# Antibody Fv designs against a Veillonella DUF4406 protein

An arginine on one helix of the target, a DUF4406 domain-containing protein from Veillonella, sat where the heavy and light chains of the starting antibody Fv met. All structures and binding effects described here were computed, and none was measured.

Target sequence: MKLIYVAHPYGGDPDNLENIKKLINDLTIDYPDDYVFISPVPLWEEAYRVMDYMPGMDKCLELLSRCDELWLAHNWHESRGCMIEYGYALGAELPIRYQSNNNRLEFKEWAND

Starting Fv: VH: EVQLVESGGGLVQPGGSLRLSCAASEFTFNIYFMSWVRQAPGKGLEWVSVILPRGPTFYADSVKGRFTISRDNSKNTLYLQMNSLRAEDTGVYYCARISGFYFDYWGQGTLVTVSS VL: DIQMTQSPSSLSASVGDRVTITCQASQDIGYALNWYQQKPGKAPKLLIFDASKLYTGVPSRFSASGSGTDFTFTISSLQPEDIATYYCHQGLTSPDTFGQGTRLEIK

Folding the sequences together gives this model.
């Protein structure tokens, strides 16, 4: 069973948080057997509120380093954080997929090279 | 030391085209995010475009559909193809290297003048 | 787009003075705020990145602080070579945006 890091913009925006949660739930329903989907923002949401601390990029990259694949939400390009995660995955030779359409849960393979 | 050297600027009429080049040296070019940033005469800095490793590209709304960023990793060169140029595109165009959330090295810039 | 507002837009100070420039983001950008120096006729030069980290080779009289939306840049003892325009920049959210600049002169 593969652990999938889902990259999605956040920037402290409550709408992005709800969108991330919905995406994770929808993916889990559509791929029930082969994947575990994780995003750092819902994972650390309560710690951020209690400790008034936002997870830094170093923590996000540590989590990504332990995942099997990177999957990019359709709007990932709006966030430098997602771009940095993309750059890490390329250097670590992690498989990358991307969502070409917000209305679909289909993630396509990113061409290596 | 990292070096970025822009070229290809000049005088062009509205509606014309120019192709800017940025020669990169002294670093592993193909793994870096690269950007164009411009500055109109007497004005501030405006981000234009970014290219990621292996080619994803993104643009400011003001240039989208008219400008194309590209790179040739075998020549360590970044490009900006500028079509349908307008007077408001006039300015100095800088090539910049991205590290994390910032531009750590900048070229000297090349001047683009769009004037009728 | 994230608006970056610098204050003041210009200032004059004497050699040895402490100079402070502020930058405010229209929404939370965490620590993704950077400061650049641009001397007349030259390219911008990175001074401070990630809100407070001094870039290699930059004199220790330059410092900065802040997070979220409010950021401060300080020159502790102004030198003649510090005549320049200073820009803040957010690199978190596309498009990258810059403050309008602060022109610093010595008098």
């Amino acid at each position: 069973m593969k652990l999938i890091y889902v990259a999605h913009p956040y920037g402290g925006d409550p709408d992005n948080l709800e969108n991330i949660k919905k995406l994770i739930n929808d993916l889990t329903i559509d791929y029930p057997d082969d994947y575990v989907f994780i995003s750092p923002v819902p994972l650390w949401e309560e710690a951020y509120r209690v400790m008034d601390y936002m997870p830094g990029m170093d923590k996000c990259l540590e989590l990504l380093s332990r995942c099997d694949e990177l999957w990019l939400a359709h709007n990932w390009h709006e966030s430098r954080g997602c771009m940095i995660e993309y750059g890490y995955a390329l250097g670590a030779e992690l498989p990358i997929r991307y969502q070409s359409n917000n209305n679909r849960l289909e993630f396509k393979e990113w061409a290596n090279d | 030391e990292v070096q970025l050297v822009e070229s290809g600027g000049g005088l062009v009429q509205p509606g014309g085209s120019l192709r800017l080049s940025c020669a990169a040296s002294e670093f592993t070019f193909n793994i870096y995010f690269m950007s164009w940033v411009r500055q109109a005469p007497g004005k501030g800095l405006e981000w234009v475009s970014v290219i990621l490793p292996r080619g994803p590209t993104f643009y400011a709304d003001s240039v989208k559909g008219r400008f194309t960023i590209s790179r040739d990793n075998s020549k360590n060169t970044l490009y900006l193809q500028m079509n349908s140029l307008r007077a408001e595109d006039t300015g100095v165009y800088y090539c910049a290297r991205i590290s994390g959330f910032y531009f750590d090295y900048w070229g000297q810039g090349t001047l683009v003048t769009v004037s009728s | 787009d994230i608006q970056m507002t610098q204050s003041p837009s210009s200032l004059s100070a004497s050699v040895g003075d402490r100079v402070t420039i502020t930058c405010q983001a229209s929404q939370d950008i965490g620590y993704a705020l950077n400061w650049y120096q641009q001397k007349p006729g030259k390219a911008p030069k990175l001074l401070i990145f990630d809100a407070s980290k001094l870039y290699t080779g930059v004199p220790s009289r330059f410092s900065a602080s802040g997070s979220g939306t409010d950021f401060t840049f300080t020159i502790s003892s102004l030198q003649p070579e510090d005549i320049a325009t200073y820009y803040c920049h957010q690199g978190l959210t596309s498009p990258d945006t810059f403050g309008q600049g602060t022109r610093l002169e010595i008098k």

Binder residues carry H: or L: for the heavy or light chain, and target residues have no prefix. Numbering runs sequentially along each chain and follows no antibody scheme.

In the starting model that arginine, Arg80, formed a salt bridge with L:Asp96 and hydrogen bonds with the backbones of H:Gly100 and L:Leu92. Beside it, CDR-H2 covered a largely hydrophobic face including Trp76, Met83 and Tyr86. Each design was made from, and compared with, the incumbent, meaning the best design up to that point.

## CDR-H2 and its neighbors

Design 1 changed H:Arg54 to Thr and H:Pro56 to Trp. The arginine had rested against Leu90 and Asn112, and the proline against Tyr86 and Trp110. When the pair was modeled, the complex was strongly destabilized. No reliable pose emerged. Swapping a compact, rigid proline for tryptophan may have distorted the loop, though neither edit was tested alone.

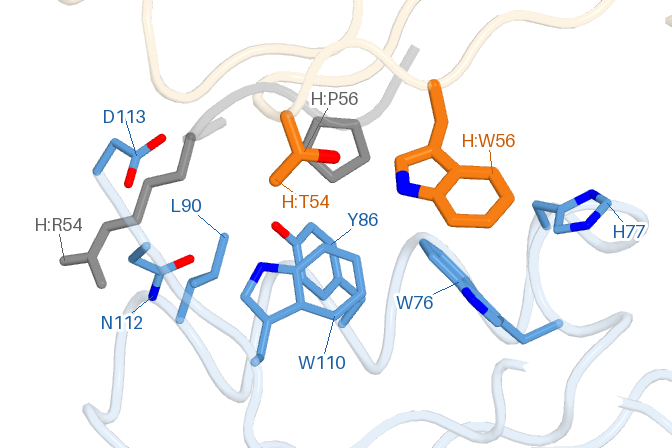
H:Arg54 to Thr and H:Pro56 to Trp near Tyr86, Leu90 and Trp110, with old side chains in gray, new ones in orange and target residues in blue. Throughout, dashed lines are the polar contacts of just the one model drawn; a bond that most other predictions lack is treated as absent in the text.

Design 2 changed H:Leu52 to Arg and L:Leu92 to Gln. The first leucine had lain against Trp76, Met83 and Tyr86, while the second bonded to Arg80 backbone to backbone. Predicted affinity fell sharply, and the Fv could not be placed with confidence. Burying a charge among hydrophobic side chains was a plausible cost, but the glutamine may have contributed.

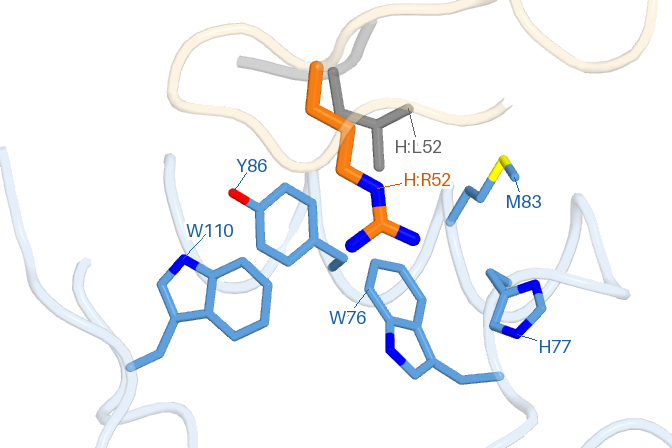
H:Leu52 to Arg, laid onto the incumbent's pose, beside Trp76, Met83 and Tyr86.

Design 3 made two edits: H:Phe33 to Trp, in CDR-H1, and H:Leu52 to Ile. The phenylalanine had contacted Arg80, Met83 and Ile84, and shared Met83 with the leucine. The predicted outcome was a large decline in binding, with no dependable pose. Both replacements were hydrophobic, which suggested that shape mattered at one or both positions.

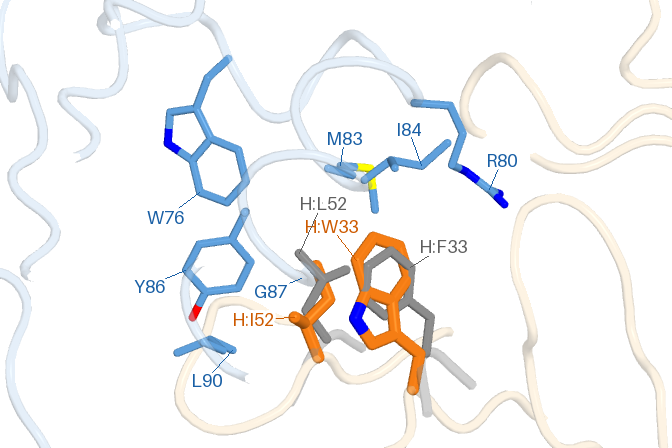
H:Phe33 to Trp and H:Leu52 to Ile around Trp76, Arg80, Met83, Ile84 and Tyr86.

## CDR-L1 and the surroundings of Arg80

Design 4 changed L:Gly30 to Phe in CDR-L1, where the glycine had made no lasting contact. In the model, the stability of the complex was essentially unaffected. The new ring reached the target loop at Tyr10 and Gly11, while H:Arg54 lost touch with Asn112. The added contact brought no clear gain, so the starting design remained the incumbent.

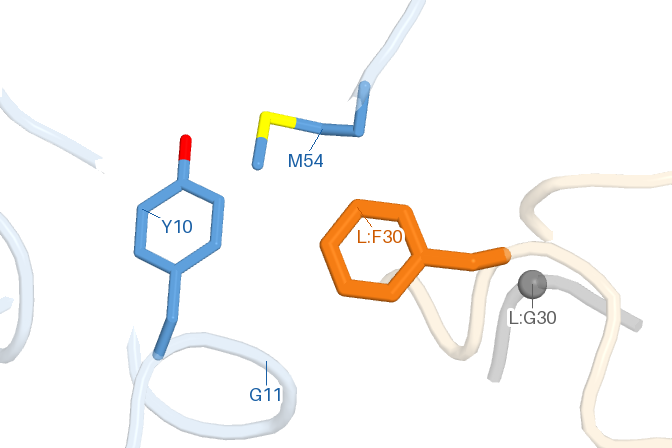
L:Gly30 to Phe near Tyr10, Gly11 and Met54.

Design 5 changed H:Ile98 to Glu, replacing a CDR-H3 side chain that had leaned on Arg80. Predicted affinity dropped steeply, and no convincing pose was found. Although glutamate can pair with arginine, Arg80 already had L:Asp96 as a partner. The edit probably traded useful nonpolar packing for a poorly solvated charge.

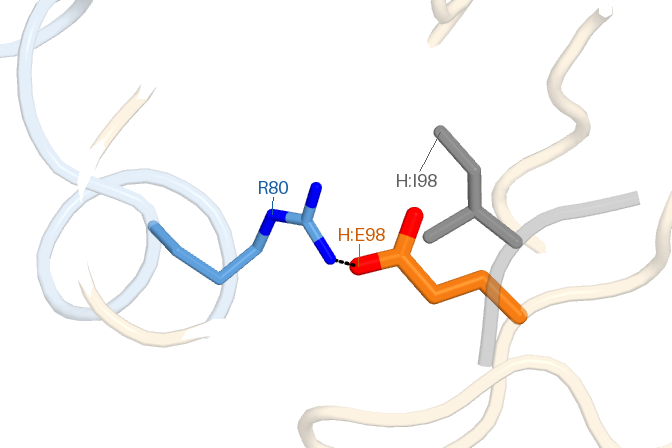
H:Ile98 to Glu beside Arg80.

Design 6 introduced L:Ile29 to Val and L:Leu92 to Asn. The isoleucine had no persistent target contact, and the leucine held its backbone bond to Arg80. The computed result was an improvement in binding, and this design became the incumbent. Val29 of the light chain stayed off the target, L:Asn92 kept the bond, and the contact between H:Arg54 and Asn112 disappeared. These contacts did not explain the gain, and neither edit could be credited separately.

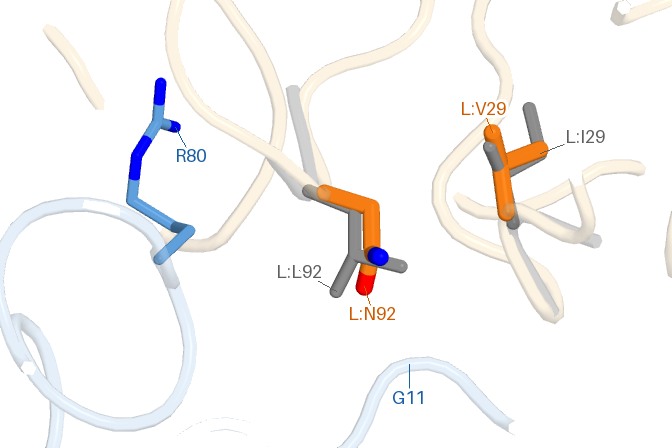
L:Leu92 to Asn and L:Ile29 to Val, with Arg80 and Gly11.

Design 7 changed H:Phe33 to Ala and H:Phe101 to Tyr. In the incumbent, H:Phe33 touched Arg80 and Met83, while H:Phe101 in CDR-H3 sat against Met57, Arg80, Gly81 and Ile84. Modeling these edits greatly destabilized the complex and left its arrangement uncertain. Alanine may have opened a cavity, or the tyrosine hydroxyl may have fitted badly in a mostly nonpolar spot.

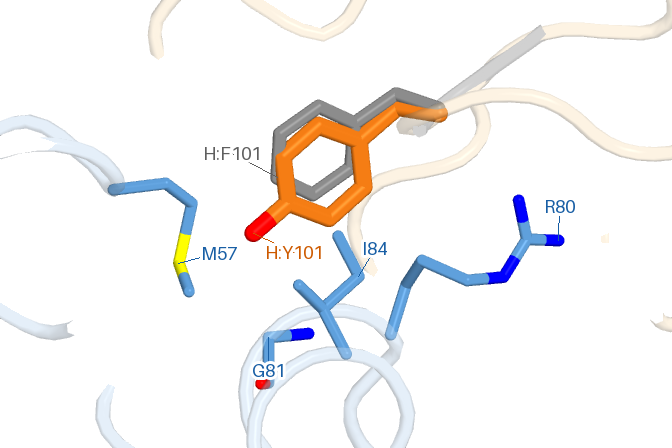
H:Phe101 to Tyr, laid onto the incumbent's pose, among Met57, Arg80, Gly81 and Ile84.

Design 8 changed H:Leu52 to Ala and L:Tyr31 to Leu. The leucine had covered Trp76, Met83 and Tyr86, and the tyrosine had hydrogen-bonded to the backbone of Met57. Predicted affinity went far down, with no trustworthy pose. Alanine offered much less packing surface and leucine had no hydroxyl for the bond, so either edit could have been responsible.

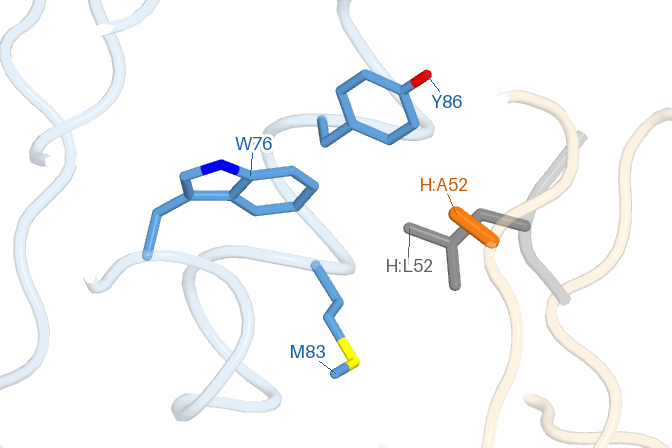
H:Leu52 to Ala facing Trp76, Met83 and Tyr86.

Design 9 combined H:Ser99 to Glu with L:Gly30 to Phe. The CDR-H3 serine had no regular target contact, and the glycine only grazed Met54. Binding was predicted to improve, and both edits passed into the new incumbent. L:Phe30 again settled on Tyr10 and Gly11, while H:Glu99 made no consistent contact. Since the phenylalanine alone had been neutral in design 4, the gain may have depended on the glutamate, the edits of design 6, or both.

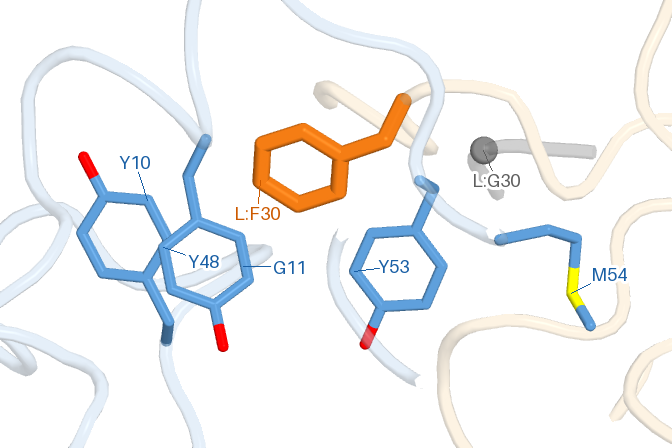
L:Gly30 to Phe near Tyr10, Gly11, Tyr48 and Met54.

## CDR-L3 and the flanking loops

Design 10 changed L:Ser94 to Leu. The serine had nestled against Glu78 and bonded to it backbone to backbone. With leucine modeled, the complex was destabilized. Both interactions with Glu78 survived and the side chain also reached Met83, so lost contacts did not account for the decline. A small polar residue may simply have suited the acidic neighbor better.

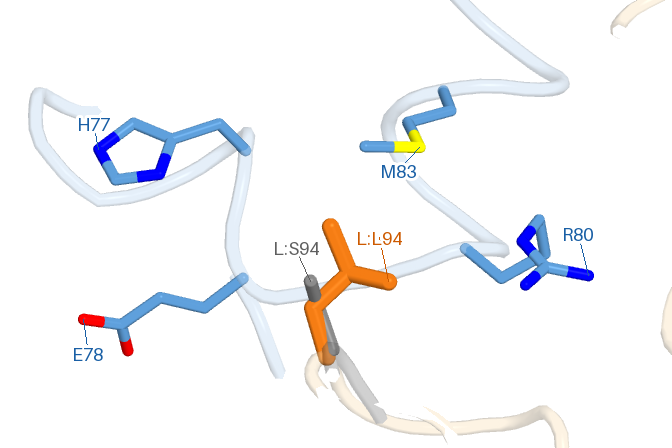
L:Ser94 to Leu near His77, Glu78 and Met83.

Design 11 changed H:Phe33 to Leu and H:Arg54 to Ile. The ring had spanned Arg80, Met83 and Ile84, and the arginine had touched Leu90. Predicted affinity was much lower. H:Leu33 kept only Met83, and H:Ile54 merely brushed Tyr86, Leu90 and Asn112. The backbone bond from H:Pro53 to Tyr86 and the packing of H:Phe58 on Trp76 were also lost, suggesting that one or both edits had shifted CDR-H2.

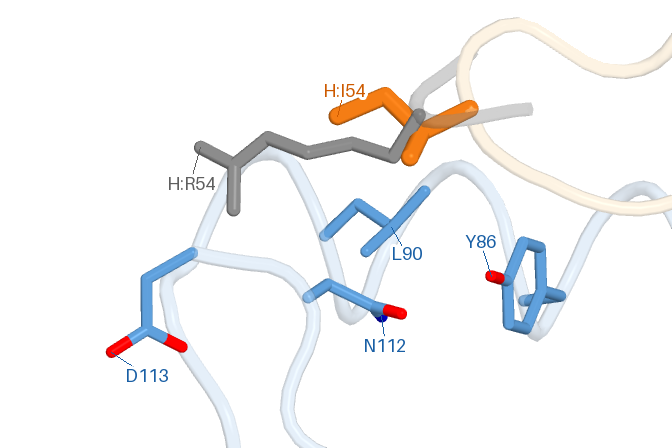
H:Arg54 to Ile near Tyr86, Leu90 and Asn112.

Design 12 paired H:Phe101 to Tyr with L:Ser94 to Lys. The phenylalanine had contacted Met57, Arg80 and Ile84, and the serine Glu78. The expected effect on binding was a severe decline, and the model settled on no credible pose. Lysine might have paired with Glu78, but any such benefit was invisible. As in design 7, the tyrosine was a suspect without being isolated.

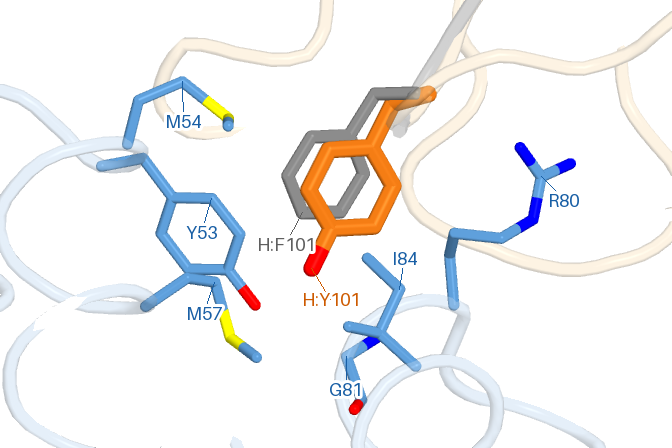
H:Phe101 to Tyr, laid onto the incumbent's pose, near Met57, Arg80 and Ile84.

Design 13 changed L:Phe30 to Leu and L:Gly91 to Arg. The ring had lain on Tyr10 and Gly11, and the glycine had just reached Arg80. The modeled complex was heavily destabilized and had no well-defined pose. An arginine at L:91 would likely have crowded and repelled Arg80, although losing the ring may also have mattered.

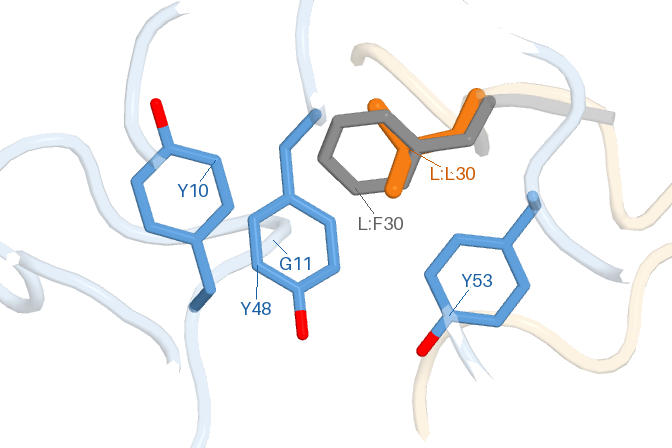
L:Phe30 to Leu, laid onto the incumbent's pose, near Tyr10, Gly11 and Tyr48.

## CDR-L2 and the CDR-H2 turn

Design 14 changed L:Lys53 to Arg in CDR-L2, a position without sustained target contact. Predicted affinity stayed about the same, and the incumbent was retained. The arginine also failed to engage the target, as might be expected of a like-for-like swap outside the interface.

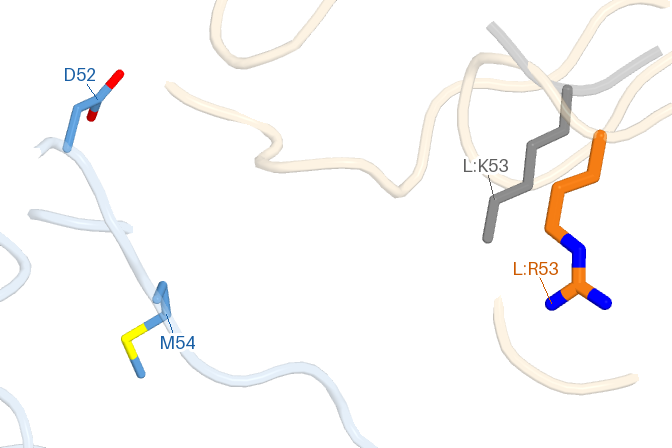
L:Lys53 to Arg, with Asp52 and Met54.

Design 15 made the edits H:Arg54 to Ile and L:Gly91 to Trp. The arginine had rested on Leu90, and the glycine had lightly touched Arg80. The computed outcome was a large loss of binding, without a reliable pose. Together with design 13, this hinted at little room at L:91, but the isoleucine had also appeared in the much poorer design 11.

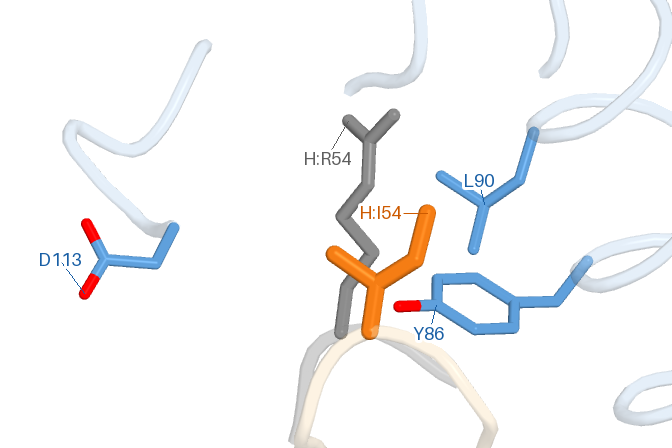
H:Arg54 to Ile, laid onto the incumbent's pose, near Tyr86, Leu90 and Asp113.

Design 16 changed H:Arg54 to Gly, removing the side chain that had contacted Leu90. When this edit was modeled, the complex was stabilized, and the design became the incumbent. The glycine only skimmed Tyr86, Leu90 and Asp113, so new packing did not explain the gain. Glycine may have eased the turn in a way that β-branched threonine and isoleucine could not, though those were only tested alongside other edits.

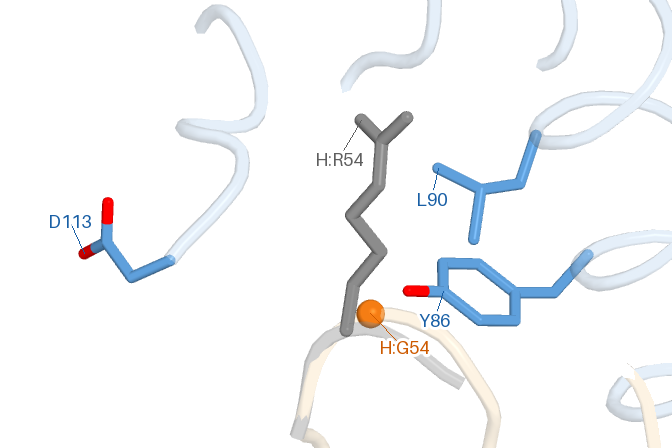
H:Arg54 to Gly near Tyr86, Leu90 and Asp113.

## The resulting interface

Design 16 was the best overall and was predicted to bind far better than the start, with moderate confidence in its interface. It carried H:Arg54 to Gly, H:Ser99 to Glu, L:Ile29 to Val, L:Gly30 to Phe and L:Leu92 to Asn.

Final Fv: VH: EVQLVESGGGLVQPGGSLRLSCAASEFTFNIYFMSWVRQAPGKGLEWVSVILPGGPTFYADSVKGRFTISRDNSKNTLYLQMNSLRAEDTGVYYCARIEGFYFDYWGQGTLVTVSS VL: DIQMTQSPSSLSASVGDRVTITCQASQDVFYALNWYQQKPGKAPKLLIFDASKLYTGVPSRFSASGSGTDFTFTISSLQPEDIATYYCHQGNTSPDTFGQGTRLEIK

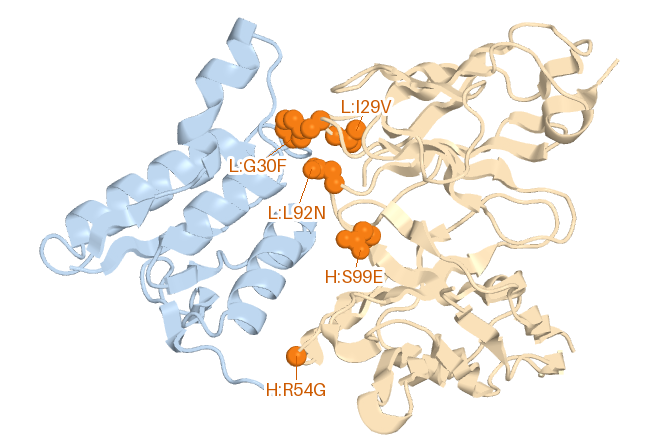
The whole final complex, with the target in pale blue, the binder in pale orange and side chains that differ from the start as orange spheres.

The predictions favored keeping Arg80 enclosed, with an acid at L:96, backbone hydrogen bonds from H:100 and L:92, and nonpolar packing from H:Phe33, H:Ile98 and H:Phe101. On the face formed by Trp76, Met83 and Tyr86, they favored the original hydrophobic set of H:Leu52, H:Pro56 and H:Phe58, with glycine at H:54 and the backbone bond from H:Pro53 intact. Serine was preferred at L:94 beside Glu78. At the edge, L:Phe30 covered Tyr10, Gly11, Tyr48 and Met54 in the final model, and L:Asp28 hydrogen-bonded to Gly12 and Tyr48.

On single-edit evidence, the predictions argued against glutamate at H:98 and leucine at L:94. Less certainly, because the edits came in pairs, they argued against reshaping H:33 or H:52, adding a hydroxyl at H:101, or placing bulk at H:56 or L:91.